The starting design was a 66-residue, three-helix minibinder that lay with its second helix against a NUDIX domain-containing protein from Streptosporangiaceae.

Target sequence: MRHPTVAATGIRQRPPGEPSAVTETFAGSAGTLKQMITSRPTGRVILVDPADRALMFRFIPPDPWPRELAWHLPGGGIEPGESAVEAACREVYEETGFIITRQDLGEPVAVNEGGWSLQGSRYYTVHTYFFARVSTAEVSGSGDDGFGHRWWTATELDATTERVFPPGLAVLLKDLLQGARHEWPVTLDW

Starting binder sequence: GTEAESNRLIKRLLDIVKARGLDTFTDEQKEAYEQVQMLKDSIDPDSEDAEKARQFMIAILRKLLA

This is the structural model for those sequences.
Amino acid sequence: MRHPTVAATGIRQRPPGEPSAVTETFAGSAGTLKQMITSRPTGRVILVDPADRALMFRFIPPDPWPRELAWHLPGGGIEPGESAVEAACREVYEETGFIITRQDLGEPVAVNEGGWSLQGSRYYTVHTYFFARVSTAEVSGSGDDGFGHRWWTATELDATTERVFPPGLAVLLKDLLQGARHEWPVTLDW
Amino acid sequence: GTEAESNRLIKRLLDIVKARGLDTFTDEQKEAYEQVQMLKDSIDPDSEDAEKARQFMIAILRKLLA
Repeated sequence: MRHPTVAATGIRQRPPGEPSAVTETFAGSAGTLKQMITSRPTGRVILVDPADRALMFRFIPPDPWPRELAWHLPGGGIEPGESAVEAACREVYEETGFIITRQDLGEPVAVNEGGWSLQGSRYYTVHTYFFARVSTAEVSGSGDDGFGHRWWTATELDATTERVFPPGLAVLLKDLLQGARHEWPVTLDW
Repeated sequence: GTEAESNRLIKRLLDIVKARGLDTFTDEQKEAYEQVQMLKDSIDPDSEDAEKARQFMIAILRKLLA
């Protein structure tokens, strides 16, 4: 499967937005041109608190992953007329109350892409990941309306047996916290 | 329904669900609500199957409000 490219990050605190969606799988569609629906690309943010922990929300992923609680980053779909960085700012505000600017986010640090299924339909999504720091761990937004949130250290992400999206987040977070210089954005697995 | 009518209904139903409060939802209801949000964030409105997804979202939201 070919990987398209994606984009990036930034931060402040404010009350809320809406929770991230989680999917339940229906029986798949038979092979036609309609078998794969291109989803909106998304903007996602690795938000780090003063204790160098990344914010994650708990959710139940769609197919092909097991229907078990897992963790993903704040963010969501890019709306018409929006850039990935603008979507990231909006979604972070809605989900966490943090006010971040495009300048705070800067350029993307990671991208990934891949297929998933919901309700008998197949989707293909491109995620763009940004990085930013916040001055507090206090989350006040719709992100907790589902299964809640947790702030994770890079060590915890590296050690966990729980499912975390995107793959490779632990290594990426360590690099970002150390100020490592990479050819950004890096491409992550699906 | 048409795209505009479906989107208006989804927005209205989401506003009602938000006003009612999500903290009383069972885990099954939370999962259903998150499916709506994932579809809302993910579906290309220009895709041929977008209206089917909108109708599914409406059905879930109505069940949550029942």

The early part of that helix met target G146 and F147, and binder E31 formed a salt bridge with target R67. Further along, binder M38 and L39 rested on a largely hydrophobic patch made of target P62, W116, L118 and Y123. The backbone of binder S42 and I43 hydrogen-bonded to target R40, and F56 in the third helix touched target Q119.

All structures and binding outcomes described here came from computational prediction, not from measurement. Each candidate was made from the running best and compared with it, and substitutions always refer to the binder.

## Candidate 1

E34K/M38W replaced a glutamate lying against target F147 and a methionine lying against target P62 and W116. Predicted affinity was much lower, and no reliable binding pose emerged. Tryptophan may have been too bulky for the methionine's place, though the charge reversal could also have contributed.

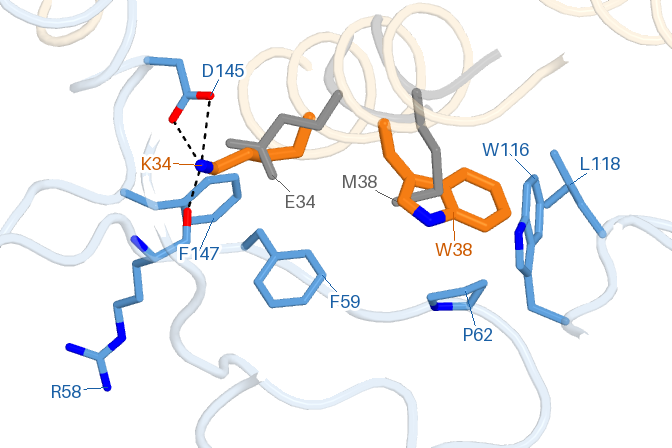
E34K/M38W near target P62, W116 and F147, with old side chains in gray, new ones in orange and target residues in blue. Each close-up shows one of several predicted models, with close polar atoms joined by dashes; the text goes by what most predictions agree on, which may be fewer bonds.

## Candidate 2

In E31M/Q35G, the outgoing glutamate had touched target I60 and paired with target R67, while the glutamine had only grazed target Q119. The pair gave a far lower predicted affinity, with the binder's placement uncertain. Glycine tends to destabilize helices, which offered one possible explanation, but its effect could not be separated from the change at 31.

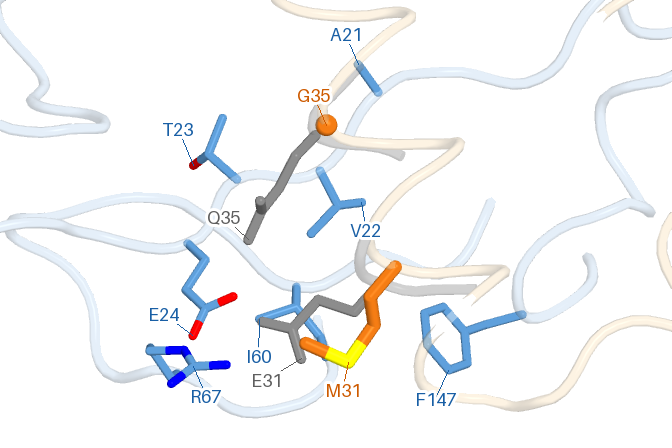
E31M/Q35G laid onto the earlier design's pose, near target I60 and R67.

## Candidate 3

D27G/E31Q removed an aspartate that rested on target F147 and neutralized the partner of target R67. Predicted affinity was lower. Without a dependable pose the cause remained open, although another glycine within the helix was a plausible liability.

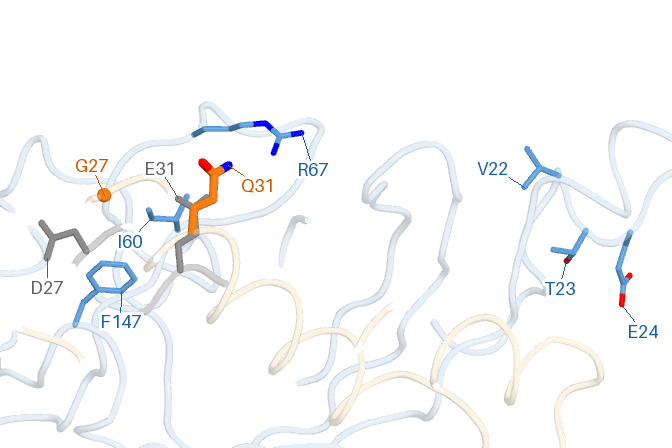
D27G/E31Q with target I60, R67 and F147.

## Candidate 4

D27Y/V36I/M38F enlarged the aspartate at target F147, a valine with no steady target contact, and the methionine at target P62 and W116. A large fall in predicted affinity followed, and the complex could not be modelled with confidence. As in candidate 1, an aromatic ring at 38 may have been hard to accommodate.

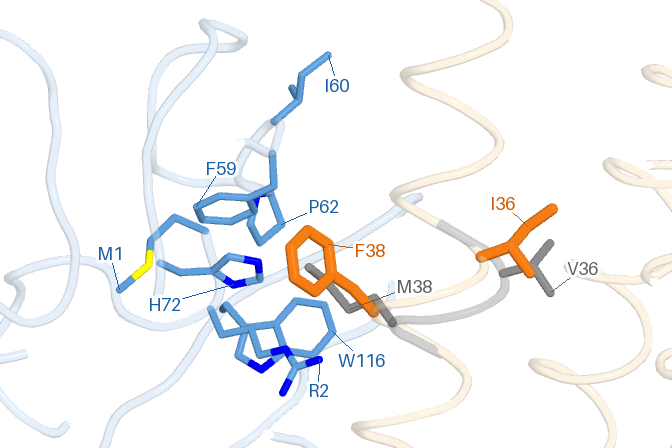
V36I/M38F with target F59, P62 and W116.

## Candidate 5

K40F/D41Y exchanged two charged residues for aromatics. The lysine had brushed target R40, and the aspartate had sat near the like charge of target E91. Predicted affinity came out far lower, with no trustworthy pose. Any relief of repulsion was perhaps outweighed by placing large rings in polar surroundings.

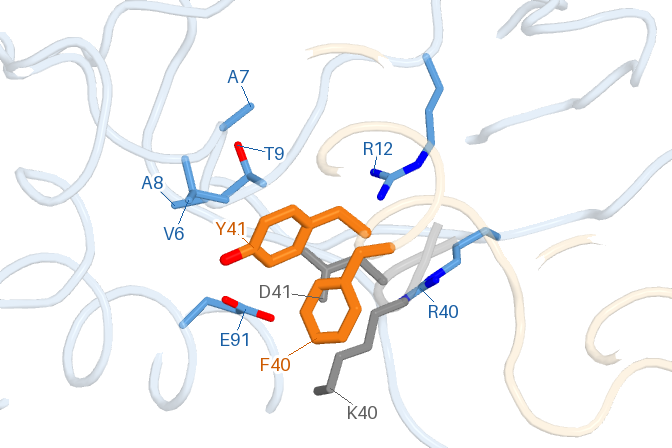
K40F/D41Y with target R40 and E91.

## Candidate 6

K18R/D44N altered a first-helix lysine that had no lasting target contact and a loop aspartate that lightly touched target T38 and R40. Predicted affinity was higher, and both substitutions entered the running best.

Binder R18 formed a salt bridge with target D145, probably helped by the reach of its broad guanidinium group. N44 stayed in light contact with target T38, S39 and R40, and the backbone of binder K40 gained a hydrogen bond to target R40. The salt bridge was a likely contributor, though it was not tested alone.

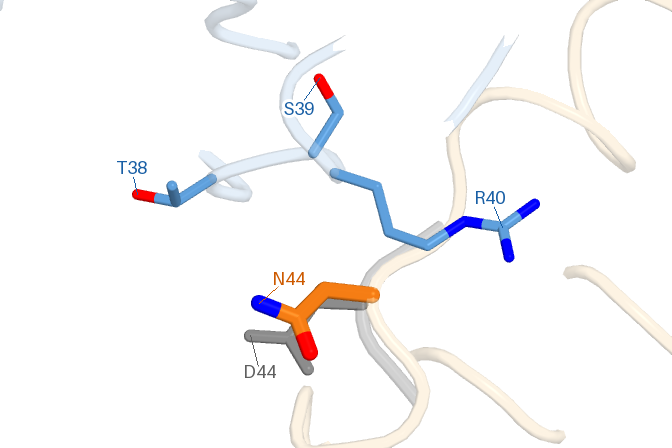
D44N beside target T38, S39 and R40.

## Candidate 7

I43V/D49Y changed two loop residues: the isoleucine had touched target Y123 and bonded through its backbone to target R40, and the aspartate had lain against target I37. This candidate had a much lower predicted affinity and no credible pose. Shortening one side chain or enlarging the other may have disturbed the loop.

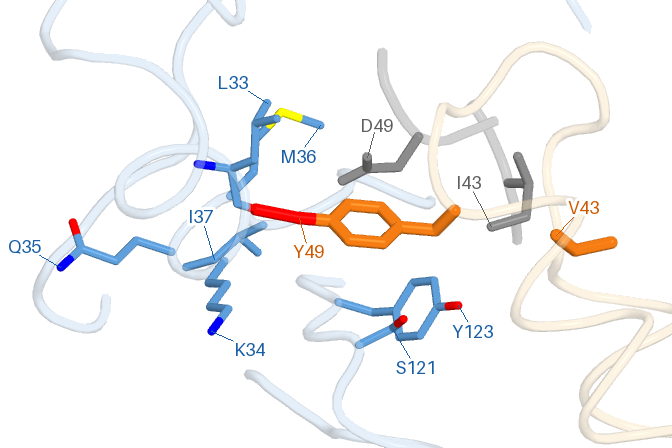
I43V/D49Y with target I37 and Y123.

## Candidate 8

E34N/D49A removed the acidic side chains that met target F147 and I37, respectively. With predicted affinity higher, this became the running best.

Binder N34 hydrogen-bonded to the backbone of target I60, a role well suited to a short amide, while A49 made no steady contact. Binder P45 gained contact with target P80, and M38 lost touch with target W116. The new hydrogen bond plausibly helped, as might the reduced negative charge.

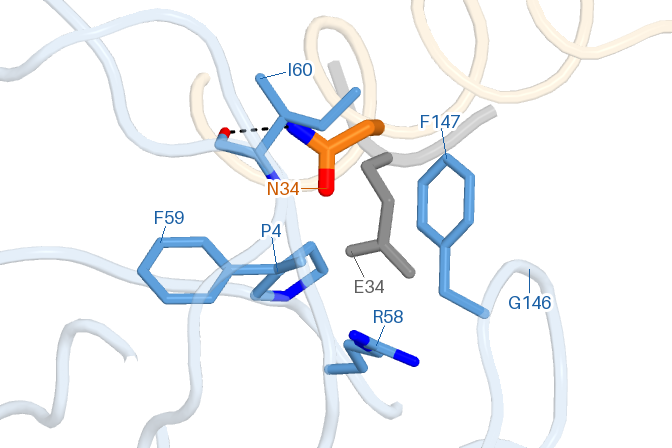
E34N with target F59, I60 and F147.

## Candidate 9

M38F/K40Y/F56E replaced the methionine on target P62, the lysine whose backbone bonded to target R40, and the phenylalanine on target Q119. Predicted affinity dropped sharply.

The binder shifted position. Its F38 touched target F59, P62 and W116, Y40 kept the backbone bond, and E56 scarcely reached target Q119. The ring at 38 may have won its contacts by displacing the helix, and losing the hydrophobic side chain at 56 may have added to the cost.

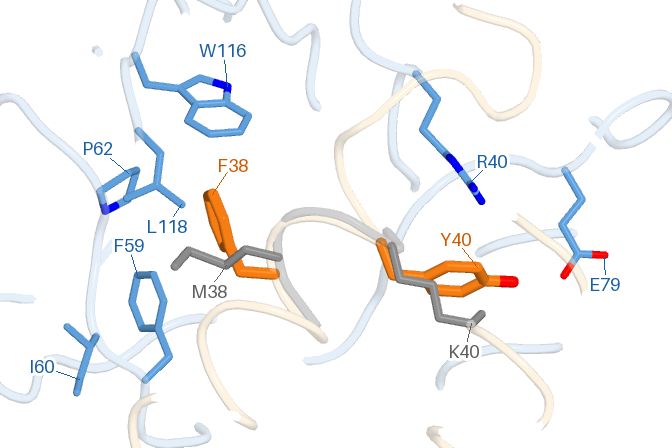
M38F/K40Y with target R40, F59, P62 and W116.

## Candidate 10

D41P/I43V changed two residues whose backbones bonded to target R40; the aspartate also touched target G76 and lay near target E91. The result was a lower predicted affinity.

In an altered pose, binder P41 and V43 only skimmed the target, and binder S42 lost both its backbone bond to target R40 and its contact with target W116. Proline lacks an amide hydrogen and restricts the backbone, so it may have distorted this end of the helix.

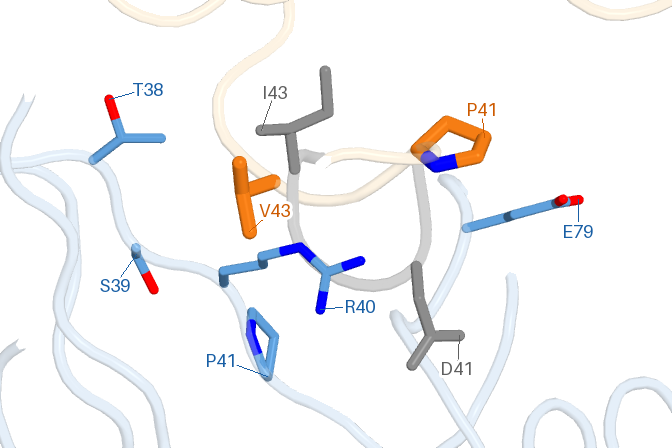
D41P/I43V near target S39, R40 and E79, with the old binder laid onto the new pose.

## Candidate 11

Before Q35N/M38I/S47D, the glutamine touched target L118 and hydrogen-bonded to target Q119, the methionine touched target P62, and the serine had no steady partner. Predicted affinity rose, and all three substitutions were carried forward.

Binder I38 nestled against target F59, W116 and L118. N35 kept the contact with target L118 and hydrogen-bonded to target R67, while D47 grazed target I37 and T38. Binder N34 also settled against target I60. A compact, branched side chain at 38 seemed to suit the hydrophobic patch, although credit belonged to the set.

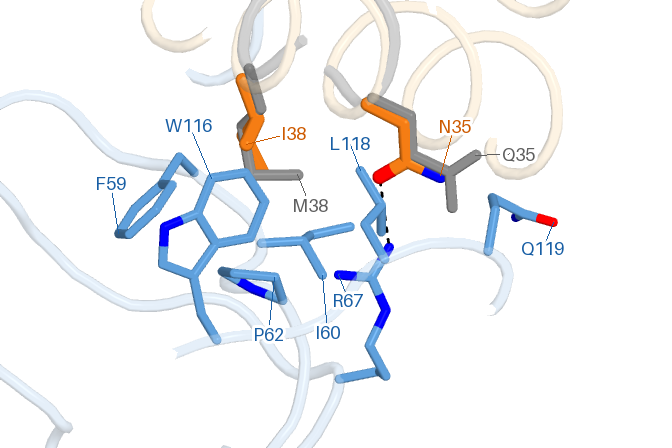
Q35N/M38I with target F59, R67, W116 and L118.

## Candidate 12

L22K/S42D/I43V replaced a leucine against target D145, a serine that touched target W116 and bonded backbone to backbone with target R40, and an isoleucine then barely reaching target R40. Predicted affinity was lower than for the running best.

Binder K22 and D42 formed salt bridges with target D145 and R44, respectively, while V43 touched target Y123 and L39 gained target W116. These gains did not explain the result. The lost backbone bond at 42, or the cost of stripping water from the new charges, may have outweighed them.

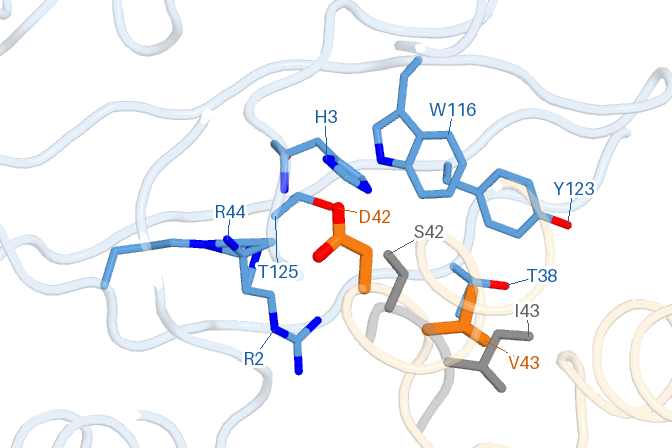
S42D/I43V with target R44, W116 and Y123.

## Candidate 13

Y33F/Q37K removed the hydroxyl from a tyrosine that touched and hydrogen-bonded to target D145, and replaced a glutamine lacking steady target contact. Together they lowered predicted affinity.

Binder F33 still touched target D145 and K37 formed a salt bridge with it, but the pose moved. Binder R18 had already supplied a partner for that aspartate, so another positive charge may have offered little.

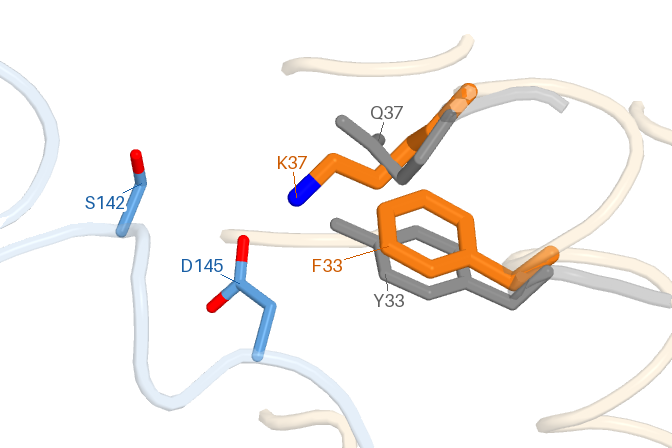
Y33F/Q37K with target S142 and D145.

## Candidate 14

K40A/P45Y replaced the lysine bonded through its backbone to target R40 and a proline resting on target R40 and P80. Predicted affinity was essentially unchanged, and the running best stood.

Binder A40 kept the backbone bond, which evidently did not need the lysine side chain. Y45 retained the proline's contacts and added hydrogen bonds to target R40 and E79. These may have been offset by losing proline's rigidity or by the change at 40.

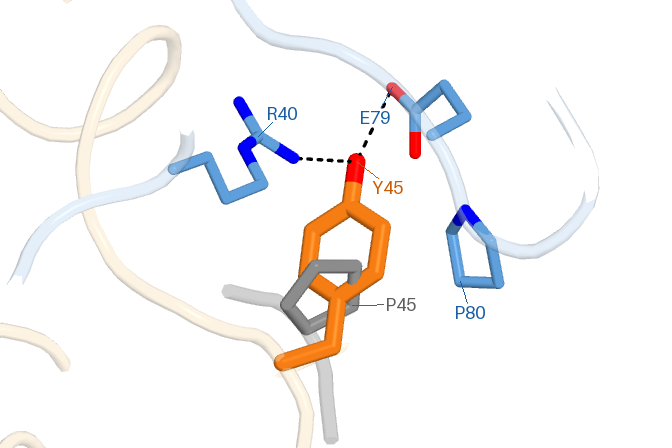
P45Y with target R40, E79 and P80.

## Candidate 15

E31S/N35Y changed both partners of target R67: the salt-bridging glutamate, which also touched target I60, and the hydrogen-bonding asparagine, which also touched target L118. The combination gave a higher predicted affinity and became the running best.

Binder Y35 lay against target I60, R67 and L118 and hydrogen-bonded to target R67 and the backbone of target P61. S31 only brushed target I60 and F147, and the small serine may have left room for the ring. Tyrosine's mix of broad surface and polar tip probably suited this site. Neither the salt bridge at 31 nor the hydrogen bond from binder Y33 to target D145, also lost, was indispensable.

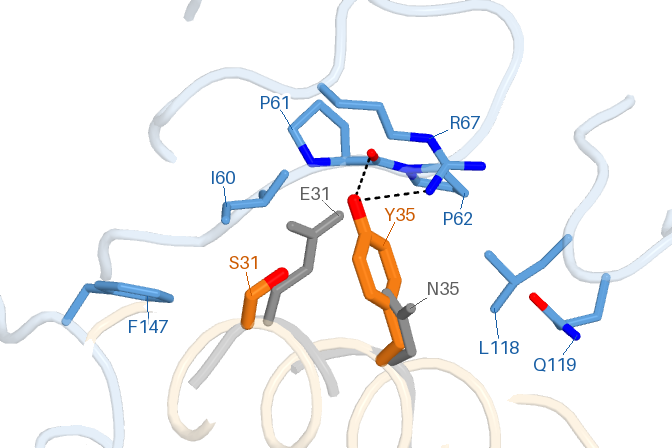
E31S/N35Y with target I60, P61, R67 and L118.

## The final design and the target's preferences

Candidate 15 was the best overall, with a confidently modelled interface and a predicted affinity far higher than at the start. It carried K18R/E31S/E34N/Q35Y/M38I/D44N/S47D/D49A.

Final binder sequence: GTEAESNRLIKRLLDIVRARGLDTFTDEQKSAYNYVQILKDSINPDDEAAEKARQFMIAILRKLLA

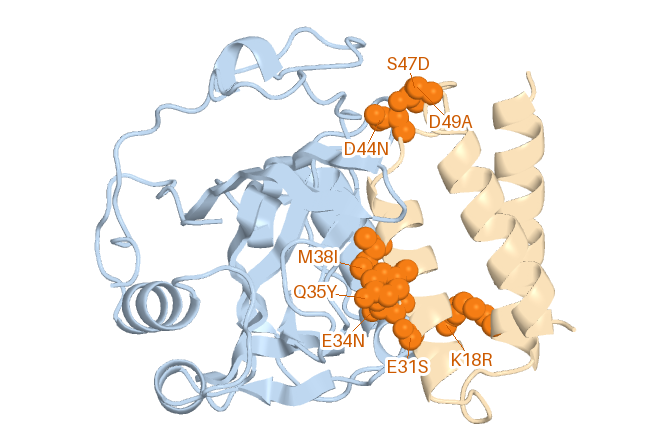
The final complex, with the target in pale blue, the binder in pale orange and the side chains that differ from the start as orange spheres.

The predictions favored an interface carried by the second helix, though every substitution was tested in combination. At its center they favored aliphatic side chains: isoleucine at binder position 38 against target F59 and W116, with the original L39 against target L118 and Y123. Alongside these, they favored a short amide at 34 for the backbone of target I60, and tyrosine at 35, accompanied by a small residue at 31, for target I60, P61 and R67.

On the flanks, the favored design placed arginine at 18 opposite target D145, kept F56 against target Q119, and presented the backbone of binder residues 40 to 43 to target R40. Binder D41 remained despite the nearby negative charges of target E91 and E95.

Changes to avoid, judging by their company in candidates with lower predicted affinity, were aromatics at 38 or 40, glycine in the second helix, proline or tyrosine at 41, and valine at 43. Extra salt bridges were no guarantee of higher predicted affinity, and were best not bought at the expense of the pose or the backbone bonds to target R40.